# Tuning a nanobody against a CBS domain-containing protein

The target was a CBS domain-containing protein from Actinomycetota.

Target sequence: MRIREILQTKGSAVITITPDASVRDLVVLLKEHNLGAVVVSTDGAALDGIVSERDIVRALAVDAAVLSASVSDVMTAGVRTCQLNDSVESLMSTMTDHRIRHLPVVDDDGNLSGIISIGDVVKSTITQLEFERDQLQGYVSG

Starting nanobody, numbered sequentially rather than by an antibody scheme: QVQLVETGGGLVQPGGSLRLSCTASGFTYTPNFMTWYRQAPGKQRELVAVILVKLGRTNYTDSVRGRFTISRDNTKNMVYLQMNSLKPEDTAVYYCNVYFGDSWGQGTQVTVSS

This is the structural model for those sequences.
């Protein structure tokens, strides 16, 4: 199974925020679209960084004045990406080994194509295993 | 492979000082947080200090505020914990973290005893 298949099932619309937006604007965006993380992009295509709900909660626990800071001040820059044709198994290993919860997905040209979470990868894996189990059970019963 | 290596622990008398260092390797990105935790024998691991890497904002647990200072070397991927006026209750294994507490190194032992 490839990452492209997960994005097709999940939908591939990519919500981004600019680096100079406020953390307050980011919190609103995360809530409105029910997102766990957002890609930071100047123009909607370039990858400047990533920022998660977890990052924001932790930043606010340090100092509530962070709400007025820029997204670029709290984002993770230089982030690892994955590609549409990467295998789900390889990505699961990468995400667990590096403790990565969200990864931007890029196409062959390096353009932003989506974002994938460890939850997306796990859900896809569980669904596949359940399908295989159900096929096996139907075979034995039938 | 991501690795966290804590150094600088040791045996020190009450009122003394130690400086802990944390080297994080195997990262391809710059962390947005760096933290120190500690775990005394038979107790839960607790957050001691945190720094927001780009903003330089810091916070501390109440028991160490005014005595400990977290800092970062801007030119290296290293974080430090300066511990002054050490007390016996500061005795613990100290851990750094850059993955929001999801993985841990071996830590460095700090023992404050006369």

All structures and effects on binding described here were computed, not measured.

## Variant 1: K54->Y

The first change put tyrosine in place of K54, a lysine in the nanobody's CDR2 loop that rested against the target's D73. Predicted binding was weaker, and the starting design remained the running best. The variant had no reliable pose to inspect, but losing a positive charge beside an aspartate was a plausible cost.

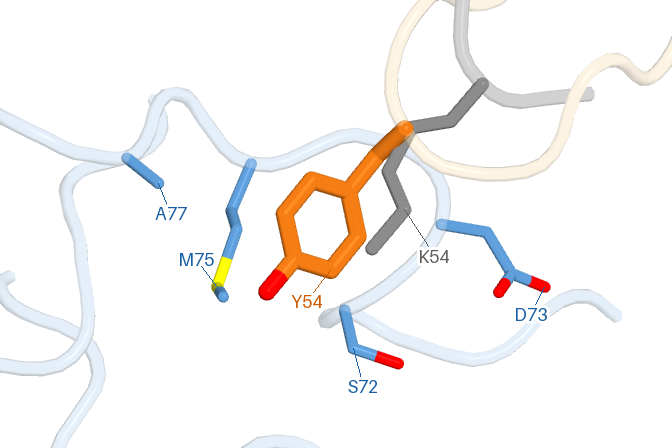
K54->Y near target S72, D73, M75 and A77, with the old side chain in gray, the new one in orange and target residues in blue. Here and below, any dashes link polar atoms that lie close in one sampled model; a bond that most other predictions lack is treated as absent in the text.

## Variant 2: L55->P

Next door in CDR2, L55 touched the target's A69 and D73. Changing it to proline was predicted to destabilize the complex, so leucine stayed. The new contacts were uncertain. Proline has less reach than leucine and restricts the backbone, and either property could have disturbed the loop's fit.

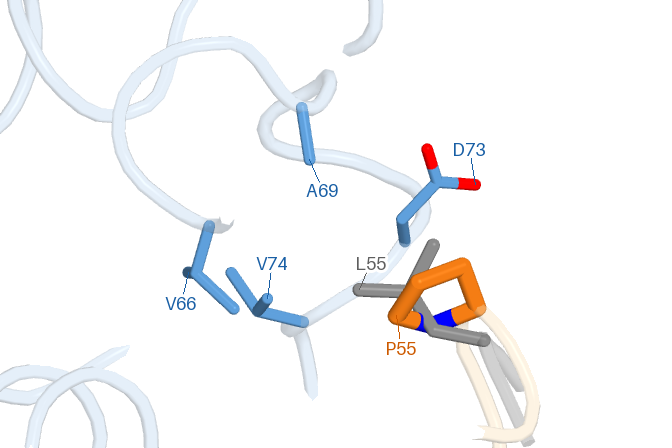
L55->P laid onto the earlier design's pose, with target V66, A69, D73 and V74.

## Variant 3: Y99->Q

In CDR3, the nanobody's Y99 only grazed the target's R58. With glutamine in its place, predicted affinity was far higher, and this variant became the running best.

Q99 formed a hydrogen bond to the target's T76, while the nanobody's N32 gave up its own bond to that threonine. Elsewhere, K54 gained a hydrogen bond to the backbone of target S72, R57 settled against target D63, and D102 formed a salt bridge with target R99. A slim, flexible polar side chain probably suited this spot better than a bulky ring, though the adjustments across the interface may have contributed too.

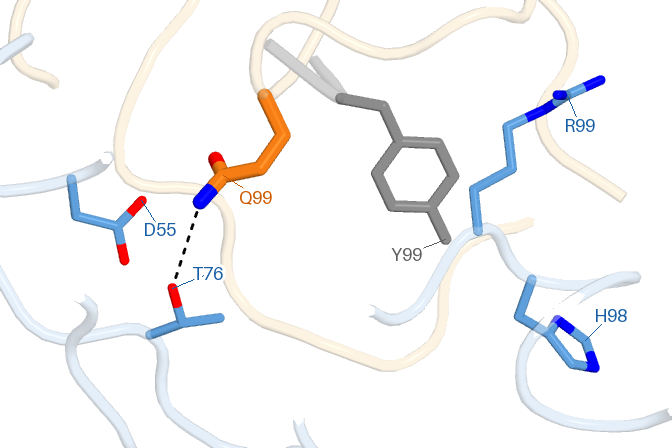
Y99->Q with the target's D55, T76, H98 and R99.

## Variant 4: L52->Y

With Q99 carried forward, tyrosine replaced L52, a CDR2 residue lying against the target's A59 and V62. The result was a much poorer predicted binder and was dropped. No dependable pose emerged, but the ring may have been too large for the space beside these small, nonpolar helix residues.

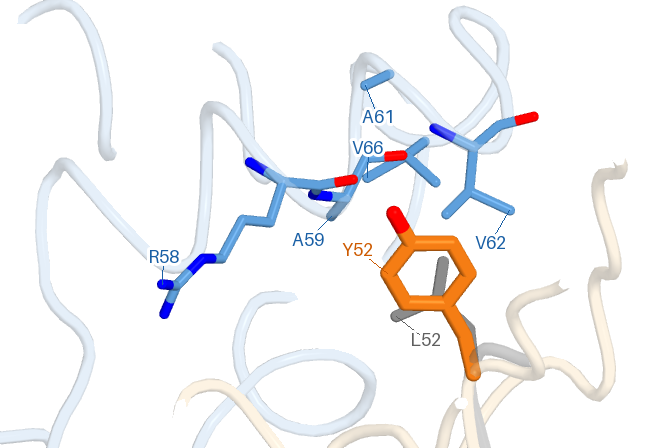
L52->Y overlaid on the earlier design's pose, beside target R58, A59, A61, V62 and V66.

## Variant 5: L52->V

The same leucine, with its contacts to target A59 and V62, was then changed to valine. Predicted binding was far weaker, and L52 was retained. This variant could not be placed with confidence either. Valine is shorter and branches next to the backbone, so it may have fallen short of the surface. Together, the two changes suggested that the site selected for shape as well as hydrophobicity.

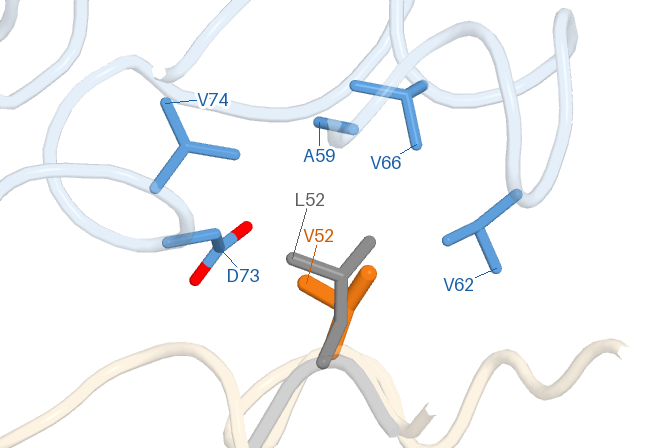
L52->V among target A59, V62, V66, D73 and V74.

## Variant 6: V50->L

V50 in CDR2, which sat against the target's V62, was lengthened to leucine. Predicted affinity was lower, leaving the running best as it was.

L50 still touched target V62, and the nanobody's L47 joined it there. N32 gained a hydrogen bond to the backbone of target D73, and F33 traded contact with target R58 for V74. Meanwhile, N59 lost its bond to the backbone of target A61, and D102 lost its salt bridge to target R99. The extra bulk probably nudged the interface into a less favorable arrangement.

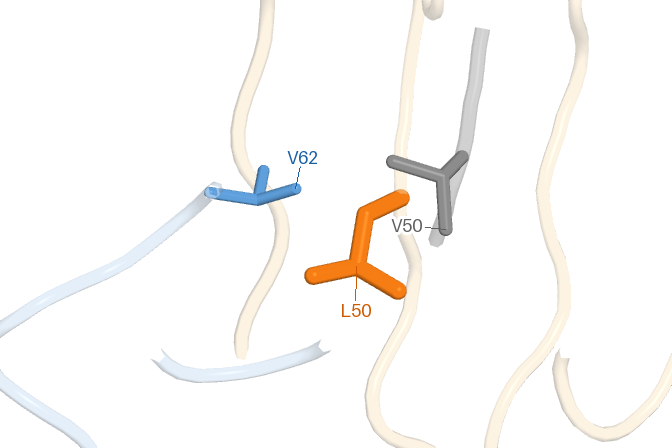
V50->L next to the target's V62.

## Variant 7: S103->A

S103 in CDR3 had no consistent contact with the target at this stage. Changing it to alanine left predicted binding essentially unchanged, and the running best kept serine. Alanine found no stable partner either, which suggested that the serine hydroxyl contributed little in this background.

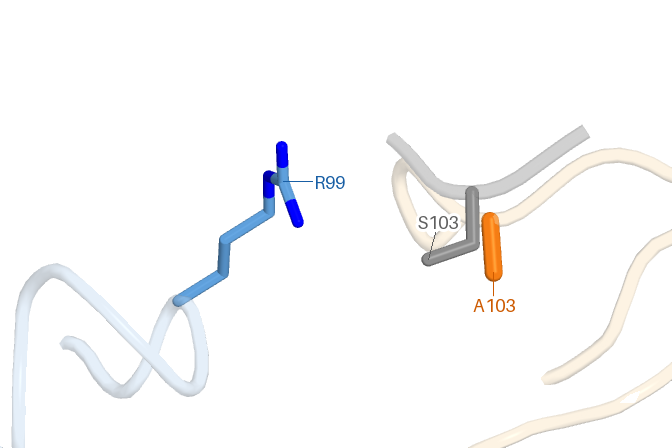
S103->A shown with the target's R99.

## Variant 8: F33->I

Isoleucine replaced F33, the CDR1 phenylalanine that lay across the target's D55, R58 and A59. The change was predicted to destabilize the complex severely and was not kept. Without a trustworthy pose the reason was uncertain, but a broad, flat ring could cover this turn of helix in a way that a compact, branched side chain probably could not.

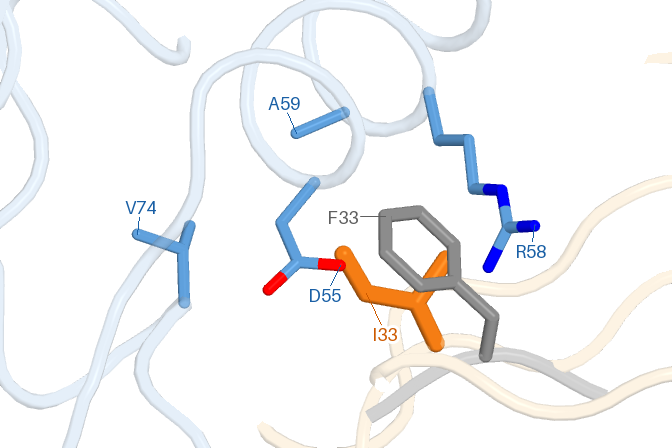
F33->I with target D55, R58, A59 and V74.

## Variant 9: Q99->H

The nanobody's Q99, hydrogen-bonded to target T76, was changed to histidine. Predicted affinity was much lower, so glutamine stayed.

H99 made a hydrogen bond to target R58 through its own backbone but did not bond to T76, which paired with the nanobody's N32 again. D102 exchanged its salt bridge with target R99 for a backbone hydrogen bond. This partly recreated the arrangement seen with tyrosine, suggesting that a rigid ring, even a polar one, could not present its bonding group to T76 as glutamine did.

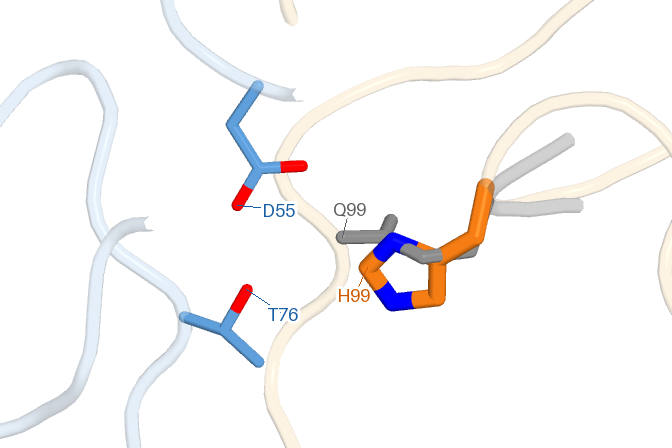
Q99->H beside the target's D55 and T76.

## Variant 10: F33->L

This variant put leucine at F33, the nanobody's contact with target D55, R58 and A59. It was a far poorer predicted binder than the running best, which kept phenylalanine. Its binding geometry was unresolved. Since two differently branched aliphatic residues had both fared badly, the size and flat face of the ring seemed the likely requirement.

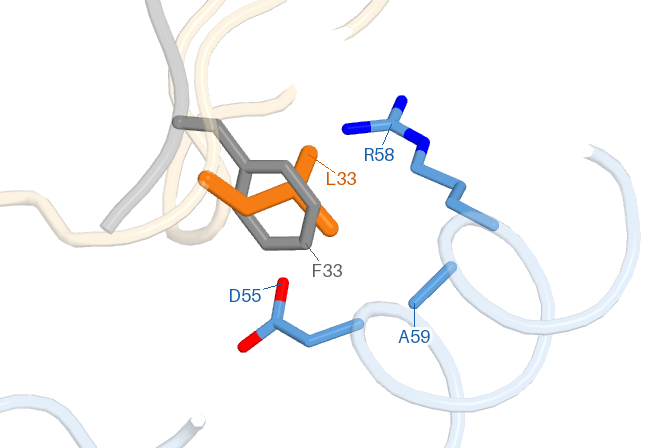
F33->L alongside target D55, R58 and A59.

## Variant 11: N59->I

N59 in CDR2 hydrogen-bonded to the backbone of the target's A61 and leaned on its V62. Swapping it for isoleucine made predicted binding much weaker, and the change was discarded. No convincing pose was found. Isoleucine might suit a neighboring valine, but its side chain cannot form hydrogen bonds, so the link to the target's backbone was presumably lost.

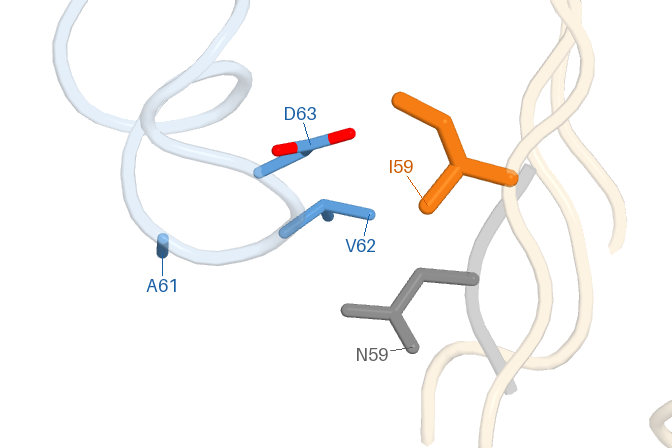
N59->I near target A61, V62 and D63.

## Variant 12: Q99->K

Lysine was the next residue tried in place of Q99, the CDR3 partner of target T76. The change was predicted to stabilize the complex, and this variant took over as the running best.

K99 preserved the hydrogen bond to T76, and the nanobody's N32 gained one to target D55. In CDR2, K54 lost its bond to the backbone of target S72, and L55 lost contact with target A69. Like glutamine, lysine carries a hydrogen bond donor on a flexible chain. Its positive charge may also have suited the nearby acidic D55, although no salt bridge between them was modelled.

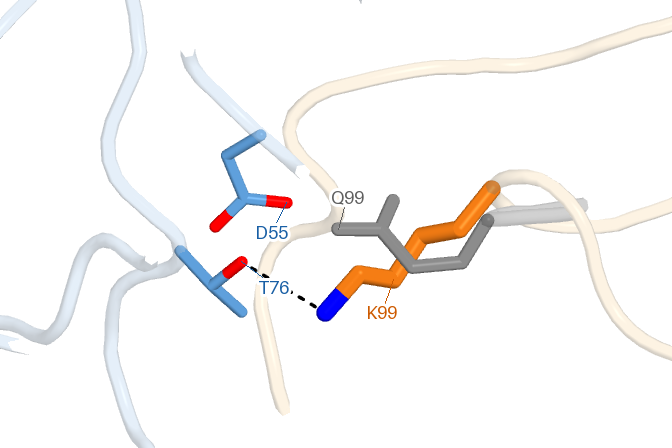
Q99->K with the target's D55 and T76.

## Variant 13: L52->Y

With K99 in place, the nanobody's L52 now rested on target V74, and tyrosine was tried in this new setting. Predicted affinity was far lower, and leucine was again retained. As before, no pose was reliable. A similar outcome in two backgrounds strengthened the inference that this position had little room for a large ring.

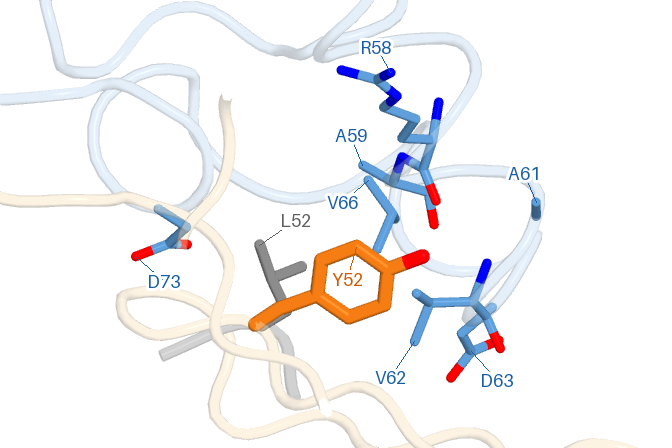
L52->Y laid onto the earlier design's pose, with target residues including A59, V62, V66 and D73.

## Variant 14: R57->V

R57 in CDR2 lay against the target's D63 and formed a salt bridge with it. Shortening it to valine gave a much poorer predicted binder, which was set aside. The new contacts could not be established, but a short, nonpolar side chain had no obvious way to reach or bond with the aspartate.

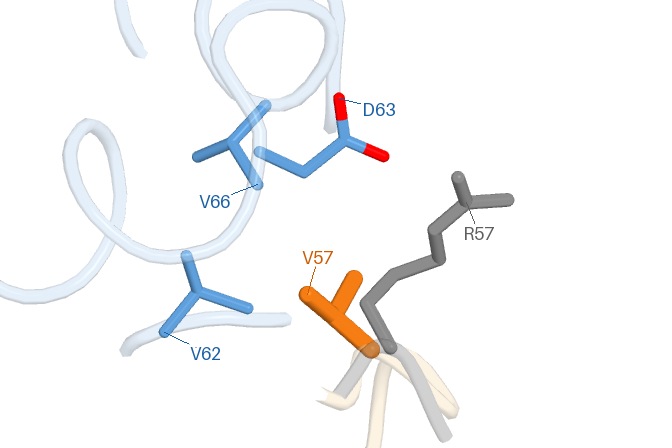
R57->V overlaid on the earlier design's pose, near target V62, D63 and V66.

## Variant 15: V50->I

The nanobody's V50, still in contact with target V62, was changed to isoleucine. Predicted binding was far weaker, so valine stayed.

I50 kept the V62 contact. L52 picked up target A59 and V62, and K99 touched target D55, while F100 came away from target R58. These shifts did not clearly explain so large a penalty. As with leucine, one extra carbon may have been enough to alter how the nanobody sat, and both changes cost an aromatic contact with R58.

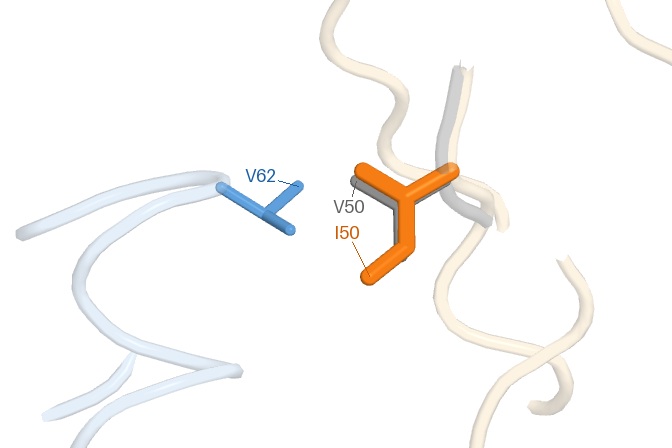
V50->I beside the target's V62.

## Variant 16: T30->Y

T30 in CDR1 touched the target's A77, and their backbones shared a hydrogen bond. Tyrosine at this position was predicted to destabilize the complex greatly and was not carried forward.

Y30 kept both interactions and also reached target G78, while L52 gained contacts with target A59 and V62. However, N32 lost its hydrogen bond to target D55. The larger residue may have pulled CDR1 away from that bond, although the contacts alone did not account well for the size of the drop.

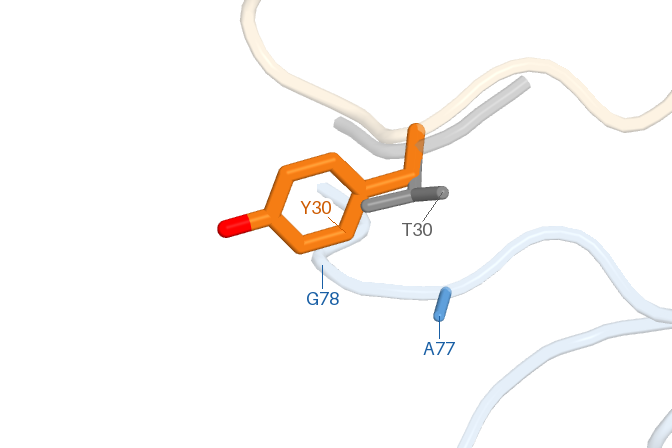
T30->Y with target A77 and G78.

## Variant 17: N59->Y

Tyrosine replaced the nanobody's N59, which bonded to the backbone of target A61 and touched target V62. Predicted affinity was much lower, and the running best stood. The variant's placement was uncertain. Tyrosine can donate a hydrogen bond, but its hydroxyl lies much farther out than asparagine's amide, so it probably preserved the backbone link no better than isoleucine had.

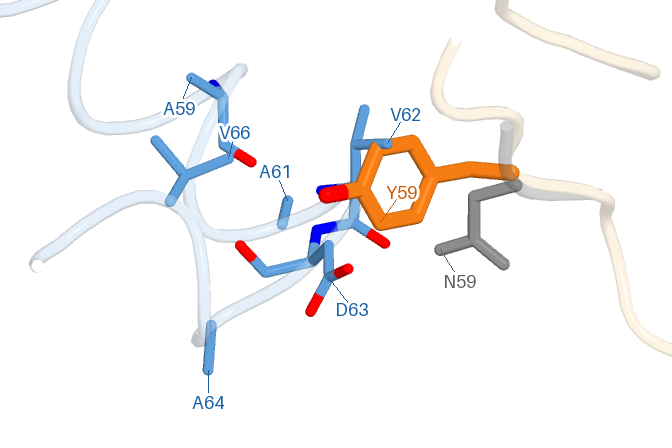
N59->Y laid onto the earlier design's pose, with target residues including A61, V62 and D63.

## Variant 18: R57->Y

R57, the nanobody's salt bridge partner for target D63, was changed to tyrosine. Predicted binding was about the same, and the running best kept arginine.

Y57 hydrogen-bonded to target D63 and lay against both it and target A65. Set beside the valine result, this suggested that reaching D63 with a polar group mattered more than carrying a charge. The nanobody also adopted a different pose, however, so the two side chains were not necessarily interchangeable.

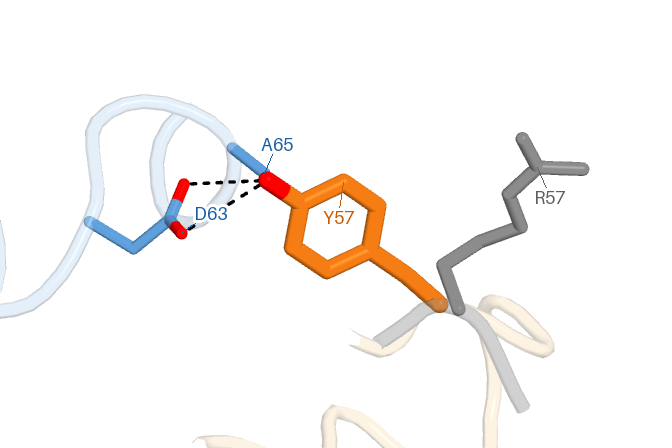
R57->Y with target D63 and A65, the old binder laid onto the new pose.

## The final design

The best design overall differed from the start only by Y99->K, reached by way of glutamine. It was a far better predicted binder than the starting nanobody, and its interface was modelled with moderate confidence.

Final sequence: QVQLVETGGGLVQPGGSLRLSCTASGFTYTPNFMTWYRQAPGKQRELVAVILVKLGRTNYTDSVRGRFTISRDNTKNMVYLQMNSLKPEDTAVYYCNVKFGDSWGQGTQVTVSS

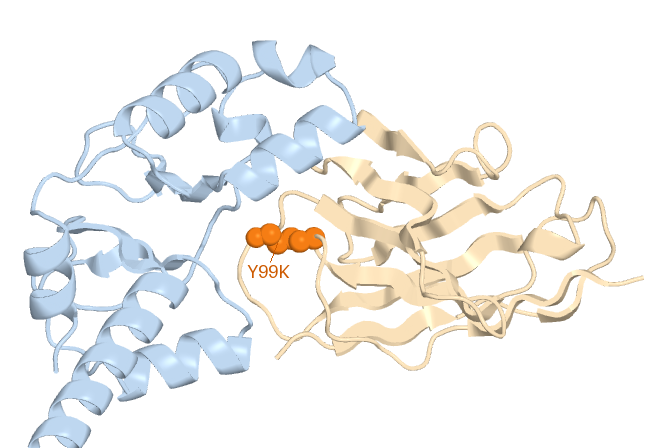
The whole final complex, with the target in pale blue, the nanobody in pale orange and the side chain from Y99->K as orange spheres.

## What the predictions favored

The predictions favored a flexible hydrogen bond donor at nanobody position 99, able to reach target T76. Lysine did best, followed by glutamine, while tyrosine and histidine were much less suitable.

Against the target's helical surface, they favored closely fitted nonpolar side chains: phenylalanine at 33 across target D55, R58 and A59, valine at 50 on target V62, and leucine at 52, which ended up on target V74. Around these, they preferred a short amide at 59 for the backbone of target A61 and a long residue with a polar tip at 57 for target D63. K54 and L55, both beside target D73, each outperformed the one alternative tried.

The final interface also used Y29, T30 and N32 along the target's V74 to A77 stretch, with N32 bonding to target D55 as well. F100 met target R58, and D102 and S103 engaged target R99. Of these nanobody positions, only 30 and 103 were varied, so the preferences of the others remained untested.

The changes to avoid, according to the predictions, were extra bulk at 30 or 50, a larger or smaller residue at 52, aliphatic replacements for F33, tyrosine at 54, proline at 55, and side chains unable to keep the polar links at 57 and 59. Several variants gained contacts yet had lower predicted affinity, so this target appeared to reward precise fit more than added contact.